Mutating a nanobody against bacterial acylphosphatase

The binder, a nanobody, covered a surface of bacterial acylphosphatase made of β-strands and their neighbouring loops, where aromatic and aliphatic side chains lay among charged ones. Every structure and binding effect described here was predicted by computation, and none was measured.

Target sequence: MIMASICTMAWVYGSVQGVGFRYSTQREALQLGVTGYARNLDDGGVEVLVCGEAEQVEKLIAWLKAGGPRSARVDRVLTEPHQPTRSWDKFAILY

Starting nanobody: EVQLVESGGGLVQPGGSLRLSCAASGFTLNSNHRIHWVRRAPGKGEELVARLTLSDGNTYYADSVKGRFTISADISKNTAYLQMNSLRVEDTAVYYCARSDQPPDPGGSRTTRFHWGQGTLVTVSS

Structure prediction before any mutation:
């Protein structure tokens, strides 16, 4: 059981692949104490699962909407509540 | 070529109703798809309004629209819909339709691909 945790799925579009975006997101997630993953999509976007305390999850989502790392350009962020089938105890980069 | 075209937006008074349509072309809506309605209000970011999972009919609605909006699809017309009732000024936004594939296990096969429409404007004003 993940106590007081929520999960949000985010899909991020723009100039977000090949610019260290997933790695930067992982570092931000570690600083905020949230878990989940970041994964490149075939359509050029990045899928980001964010799990943790609601306030911290909201902070990571806001960081994505504000543009993420300087190396990226974020044009669109779609978010959706998500109920994963497994626990996420770290923030992974998936391929 | 995969395309989604929204229609049905317009000017409406508070308390009114509109039905938005999302016509798909270049592909057929099927059980591998999810349909999303997303809105962007003036000066605000994007908000997921509703999602329909075609495989099992499950829906999601944002708290701000629960009980007022209904997402649906008519496969025979290759079209998804958003019925918007009891409209409020804060519902004013550009509404986008998007299709995604049903996501697999993150450790497995290829992930969700999104296809977006161009948007249709809904203005709720006295």
């Amino acid at each position: 059981m993940i106590m007081a945790s929520i999960c949000t799925m985010a899909w991020v579009y723009g100039s977000v692949q090949g610019v260290g975006f997933r790695y930067s997101t992982q570092r931000e997630a570690l600083q905020l104490g949230v878990t989940g993953y970041a994964r490149n999509l075939d359509d050029g976007g990045v899928e980001v699962l964010v799990c943790g305390e609601a306030e911290q999850v909201e902070k990571l989502i806001a960081w994505l909407k504000a543009g993420g790392p300087r190396s990226a350009r974020v044009d669109r962020v779609l978010t959706e509540p998500h109920q994963p089938t497994r626990s996420w105890d770290k923030f992974a980069i998936l391929y | 070529e995969v395309q989604l075209v929204e229609s049905g937006g317009g000017l409406v008074q508070p308390g009114g109703s509109l039905r938005l349509s999302c016509a798909a072309s270049g592909f057929t809506l099927n059980s591998n798809h999810r349909i999303h309605w997303v809105r962007r209000a003036p000066g605000k970011g994007e908000e997921l309004v509703a999602r329909l999972t075609l495989s099992d009919g499950n829906t999601y609605y944002a708290d701000s629209v629960k009980g007022r909006f209904t997402i649906s699809a008519d496969i025979s017309k290759n079209t998804a819909y958003l019925q918007m009732n009891s409209l409020r000024v804060e519902d004013t936004a550009v509404y986008y339709c998007a299709r995604s594939d049903q996501p697999p296990d993150p450790g497995g096969s290829r992930t969700t691909r999104f296809h977006w429409g161009q948007g249709t404007l809904v203005t709720v004003s006295s």

Residues are numbered sequentially along each chain, not by an antibody scheme, and belong to the binder unless marked as the target's. In the starting framework, Val38, Leu48 and Trp116 gathered around target Leu78, and Glu46 formed a salt bridge with target Arg76. Among the binding loops, Arg34 in CDR1 and Arg51 in CDR2 paired with target Glu80, Tyr60 in CDR2 rested on target Pro81, and CDR3 reached both aromatic and acidic residues.

Round 1 tried Arg110→Tyr in CDR3, where the arginine formed a salt bridge with target Asp42. The predicted effect was detrimental. The variant could not be placed reliably on the target, so its contacts were unknown, but a neutral ring probably gave up the charge pair without compensation in this setting.

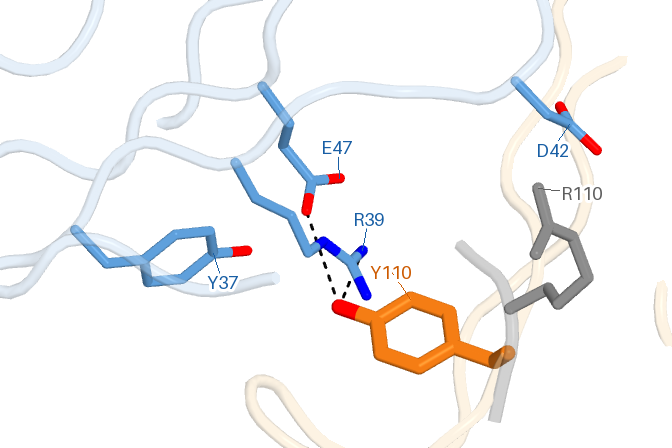
Arg110→Tyr near target Tyr37, Arg39, Asp42 and Glu47, with the old side chain gray, the new one orange and target residues blue. Throughout, dashed lines are the polar contacts of just the one model drawn; the text goes by what most predictions agree on, which may be fewer bonds.

Round 2 combined Arg34→His/Pro106→Tyr/Arg113→Asn. Arg34 paired with target Glu80, while in CDR3 Pro106 lay against target Tyr37 and Trp88, and Arg113 grazed target Asp42 and Asp43. With these mutations, the binder was expected to underperform the running best. Its position was uncertain, though removing two positive charges near acidic residues may have hurt.

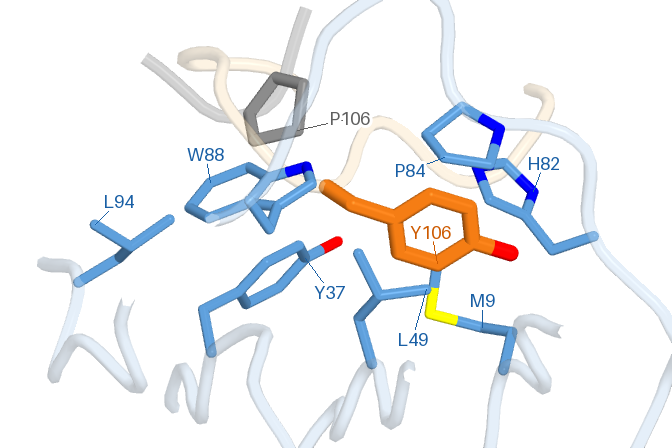
Pro106→Tyr overlaid on the earlier pose, near target Tyr37 and Trp88.

Round 3 made Thr53→Ser/Gln102→Tyr/Arg110→Tyr, replacing the partner of target Asp42 along with CDR2 and CDR3 residues that had no lasting contact. Compared with the running best, the computed outcome was negative. No dependable pose emerged, and the added mutations apparently did not offset the lost salt bridge.

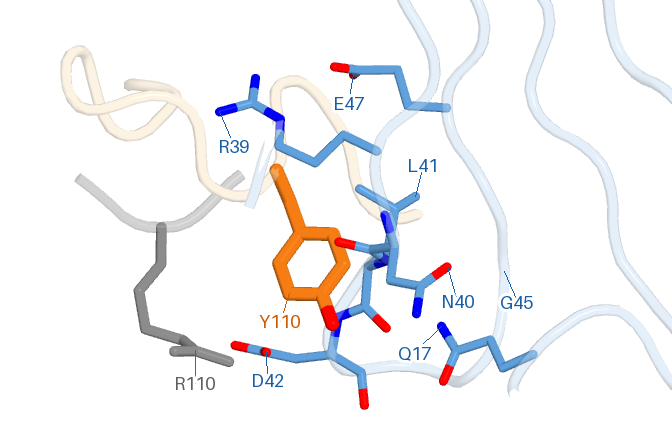
Arg110→Tyr overlaid on the earlier pose, near target Arg39 and Asp42.

Round 4 changed CDR3 with Asp105→Ile/Arg110→Glu/Phe114→Met. Asp105 brushed target Arg39, Arg110 paired with target Asp42, and Phe114 packed against target Trp11 and Leu78, with a backbone hydrogen bond to target Asp43. Afterwards, modelled binding was greatly impaired, and the pose was unresolved. Glutamate could have repelled the aspartate, and methionine lacked a flat ring for packing, but these effects could not be separated.

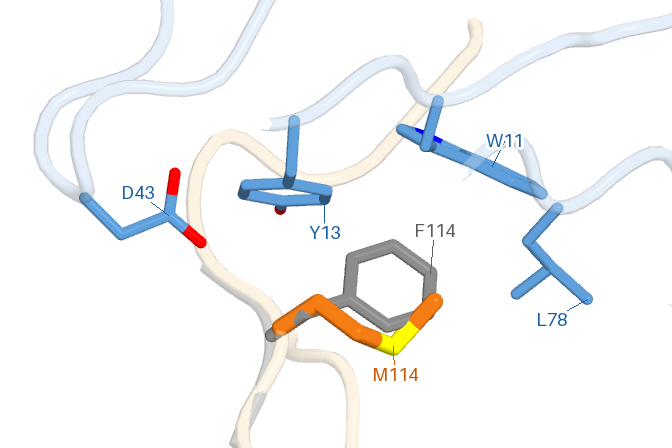
Phe114→Met overlaid on the earlier pose, near target Trp11 and Leu78.

Round 5 tried Leu52→Ile at a CDR2 position with no persistent target contact. In sum, the prediction was an essentially neutral change, and it was not kept. Isoleucine did not engage the target either, which probably explained why exchanging these similar side chains mattered little.

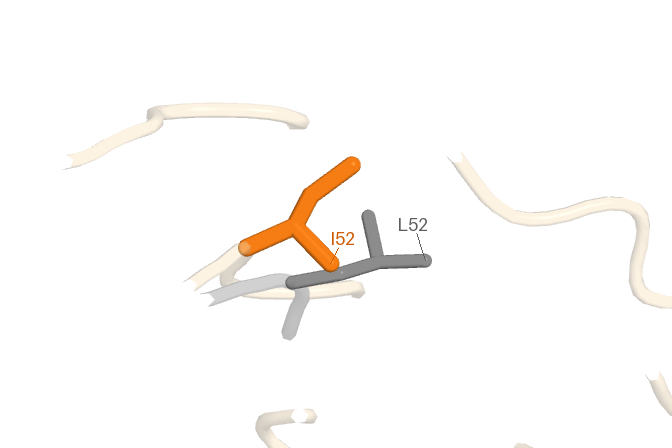
Leu52→Ile, with no target residue close enough to draw.

Round 6 introduced Asp105→Ser/Pro106→Thr/Phe114→Trp, altering the light touch on target Arg39 and the packing around target Tyr37 and Trp11. Predicted binding showed a loss relative to the running best. No trustworthy contacts were obtained. Losing proline may have loosened the loop, or the larger tryptophan may have fitted poorly.

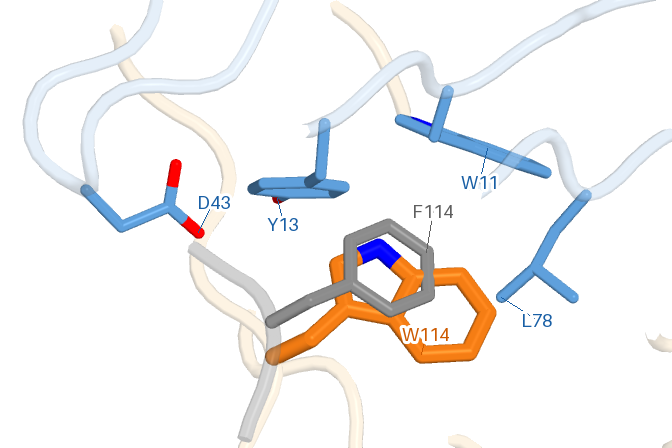
Phe114→Trp near target Trp11, Tyr13 and Leu78.

Round 7 tested Arg34→Lys/Thr112→Phe/Arg113→Ser. Arg34 bridged to target Glu80, while Thr112 skimmed target Leu41 and Glu47, and Arg113 the two target aspartates. The computed verdict was unfavorable, with no settled pose. Lysine kept the charge but had less reach, and phenylalanine added bulk, so either might have contributed.

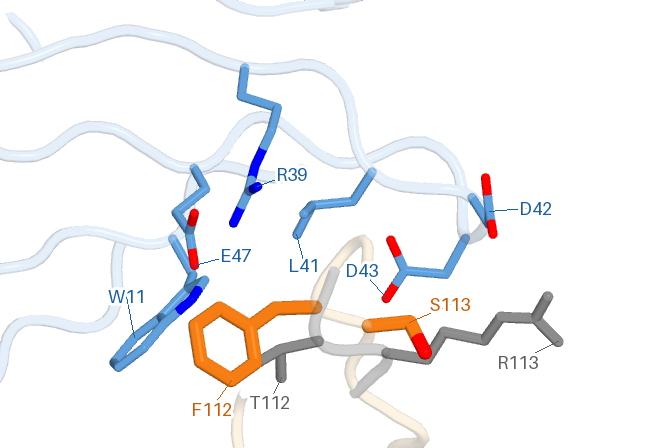
Thr112→Phe/Arg113→Ser near target Leu41, Asp42, Asp43 and Glu47.

Round 8 applied Arg110→Tyr/Thr112→Ile/Arg113→Asn to the stretch that paired with target Asp42 and lightly touched its neighbours. Carrying this set, the binder was predicted to fall short of the running best. Its placement was unclear, but removing two charges and a hydroxyl plausibly suited this acidic patch poorly.

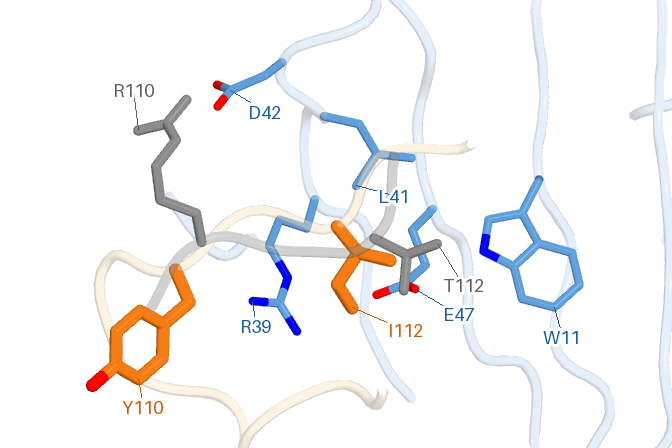
Arg110→Tyr/Thr112→Ile near target Leu41, Asp42 and Glu47.

Round 9 made Asn32→Asp/Ser109→Asp/Arg110→Tyr. Asn32 in CDR1 had no regular partner, Ser109 grazed target Arg39, and Arg110 held target Asp42. Against the running best, the calculation came out negative for binding and gave no reliable pose. The new acids apparently supplied nothing that made up for the arginine.

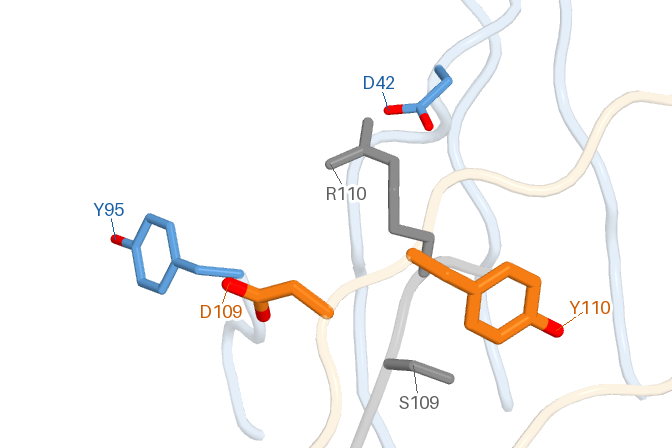
Ser109→Asp/Arg110→Tyr overlaid on the earlier pose, near target Asp42 and Tyr95.

Round 10 combined Thr112→Met/Arg113→Asn/Phe114→Asp, replacing two marginal contacts and the ring that lay on target Trp11 and Leu78. Following these mutations, predicted binding was severely impaired. The geometry was undetermined, though a carboxylate would likely be costly to bury against those hydrophobic residues.

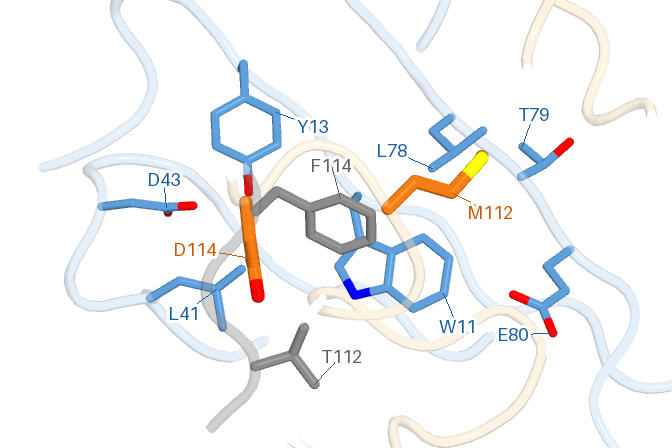
Thr112→Met/Phe114→Asp overlaid on the earlier pose, near target Trp11, Leu41 and Leu78.

Round 11 changed that same ring alone, with Phe114→Asn. This amounted to a large predicted setback, and the binder found no convincing position. Here the loss belonged to one mutation. Asparagine could in principle keep a backbone hydrogen bond, so the likelier cause was the missing hydrophobic surface.

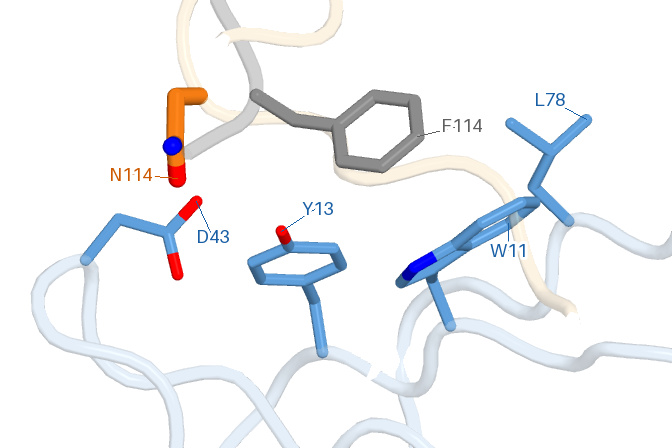
Phe114→Asn overlaid on the earlier pose, near target Trp11 and Leu78.

Round 12 placed three aromatics in a row with Thr112→Phe/Arg113→Tyr/Phe114→Tyr, where the old residues met target Leu41, Asp43 and Trp11. The computed result for binding was a heavy loss relative to the running best. With no firm pose, crowding was only a possible explanation.

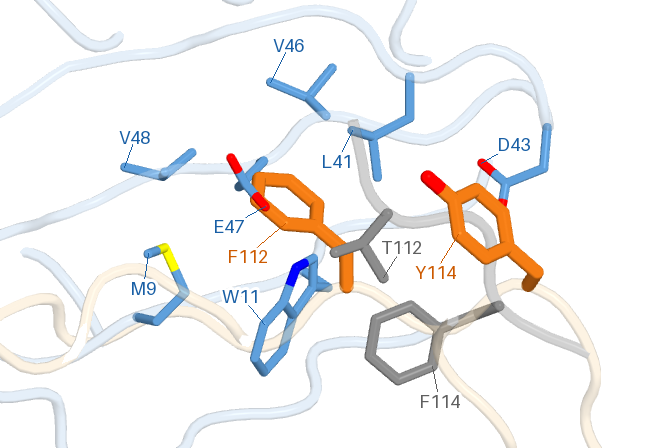
Thr112→Phe/Phe114→Tyr overlaid on the earlier pose, near target Trp11 and Leu41.

Round 13 tried Arg110→Lys/Arg113→Lys/Phe114→Tyr, exchanging the charges near target Asp42 and the ring on target Trp11 for close relatives. The variant was predicted to be strongly detrimental, and its contacts could not be established. Tyrosine's hydroxyl may have been unwelcome, or lysine may have failed to reproduce arginine's hydrogen bonds. The starting design remained the running best.

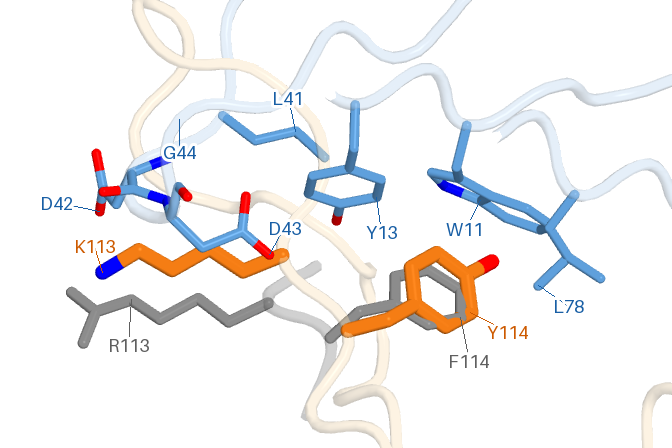
Arg113→Lys/Phe114→Tyr overlaid on the earlier pose, near target Trp11, Asp42 and Asp43.

Round 14 introduced Pro103→Arg/Ser109→Tyr/Arg110→Tyr in CDR3. Pro103 had no lasting contact, Ser109 brushed target Arg39, and Arg110 paired with target Asp42. With all three included, the binder was expected to outbind the running best by a wide margin, and it took over that role.

The pose shifted. Tyr110 lay against target Arg39, Tyr109 had no stable partner, and Arg103 came close to the like charge of target Arg39. Tyr60 gained packing on target Glu80, Gly107 a backbone hydrogen bond to target Thr85, and Thr111 a hydrogen bond to target Trp11. In exchange, Arg34 lost its salt bridge to target Glu80, Pro106 its packing on target Trp88, and Phe114 its packing on target Leu78. Since Arg110→Tyr alone had been unfavorable, one or both companions mattered, perhaps by reshaping the loop so that the ring could meet the target arginine's flat guanidinium group.

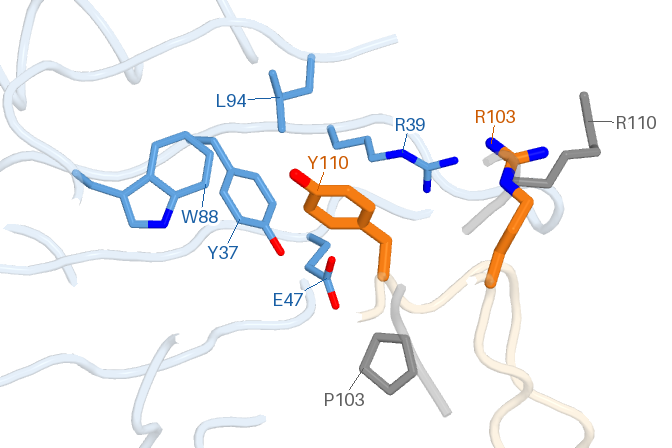
Pro103→Arg/Arg110→Tyr near target Tyr37, Arg39 and Leu94, with the old binder overlaid on the new pose.

Round 15 made Asp105→Gly at a position that now had no consistent target contact. Compared with the running best, the computed outcome was positive, and the mutation was carried forward. Glycine gained no partner, so contacts did not explain the result. Greater backbone freedom might have eased the loop into place.

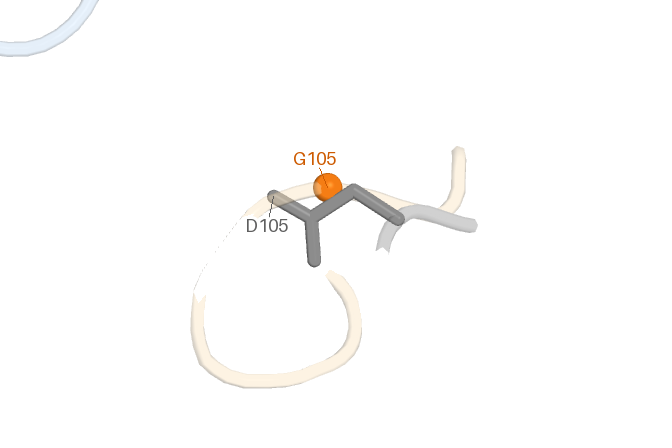
Asp105→Gly, with no target residue close enough to draw.

Round 16 tested Gln102→Tyr, another CDR3 site without a regular partner. After the mutation, modelled binding was about unchanged, and the running best stayed as it was. The tyrosine also made no lasting contact, so its ring presumably had little to offer.

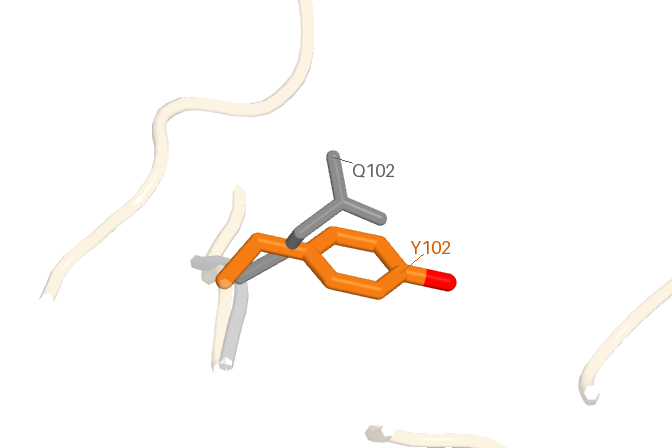
Gln102→Tyr, with no target residue within drawing range.

Round 17 combined His33→Tyr/Gln102→Tyr/Arg103→Ile. Neither His33 in CDR1 nor Gln102 engaged the target steadily, while Arg103 sat near target Arg39. Predicted binding showed a gain over the running best, and all three were kept. None of the new side chains held a steady contact, but Arg51 gained packing against target Glu80. Relief of charge repulsion was a plausible reason, although Arg103→Ile was never tested alone.

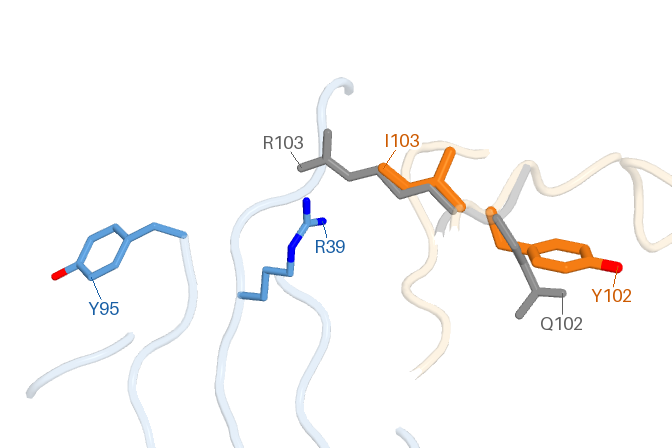
Gln102→Tyr/Arg103→Ile near target Arg39 and Tyr95.

The best design overall carried His33→Tyr/Gln102→Tyr/Pro103→Ile/Asp105→Gly/Ser109→Tyr/Arg110→Tyr. It had a confidently modelled interface and was predicted to bind far better than the start.

Final nanobody: EVQLVESGGGLVQPGGSLRLSCAASGFTLNSNYRIHWVRRAPGKGEELVARLTLSDGNTYYADSVKGRFTISADISKNTAYLQMNSLRVEDTAVYYCARSDYIPGPGGYYTTRFHWGQGTLVTVSS

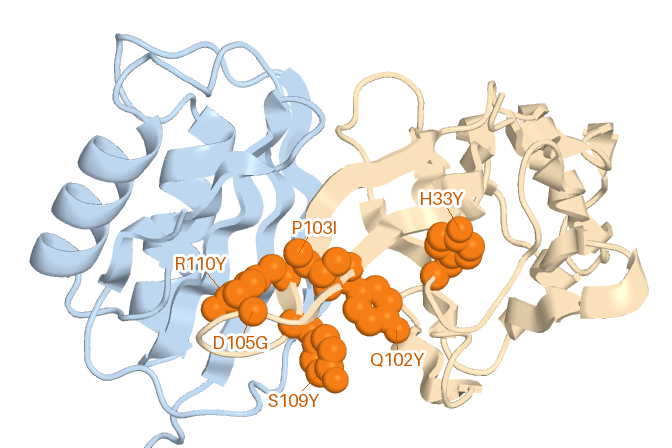
The final complex, with the target pale blue, the binder pale orange and side chains that differ from the start as orange spheres.

Against this target, the predictions favored a CDR3 anchored by residues 110 to 114. Phe114 packed against target Trp11 and Leu41, and Tyr110, given the accompanying loop mutations, against target Tyr37, Arg39 and Leu94. Between those rings, small polar Thr111 hydrogen-bonded to target Trp11 and Glu47, Thr112 paired backbone to backbone with target Asp42, and Arg113 rested on target Asp43. Elsewhere, the favored design kept hydrophobic Val38 and Trp116 on target Leu78, Leu48 and Tyr60 against target Glu80, and complementary charges in Glu46 and Arg51 for target Arg76 and Glu80, although none of these positions was varied.

The predictions also preferred glycine to aspartate at binder position 105 and, less certainly, an uncharged residue at 103. They argued against replacing Phe114, most clearly with a small polar residue, and against introducing Tyr110 by itself. Larger side chains at 112 and replacements of Arg113 were disfavored too, but that evidence came only from combined mutations.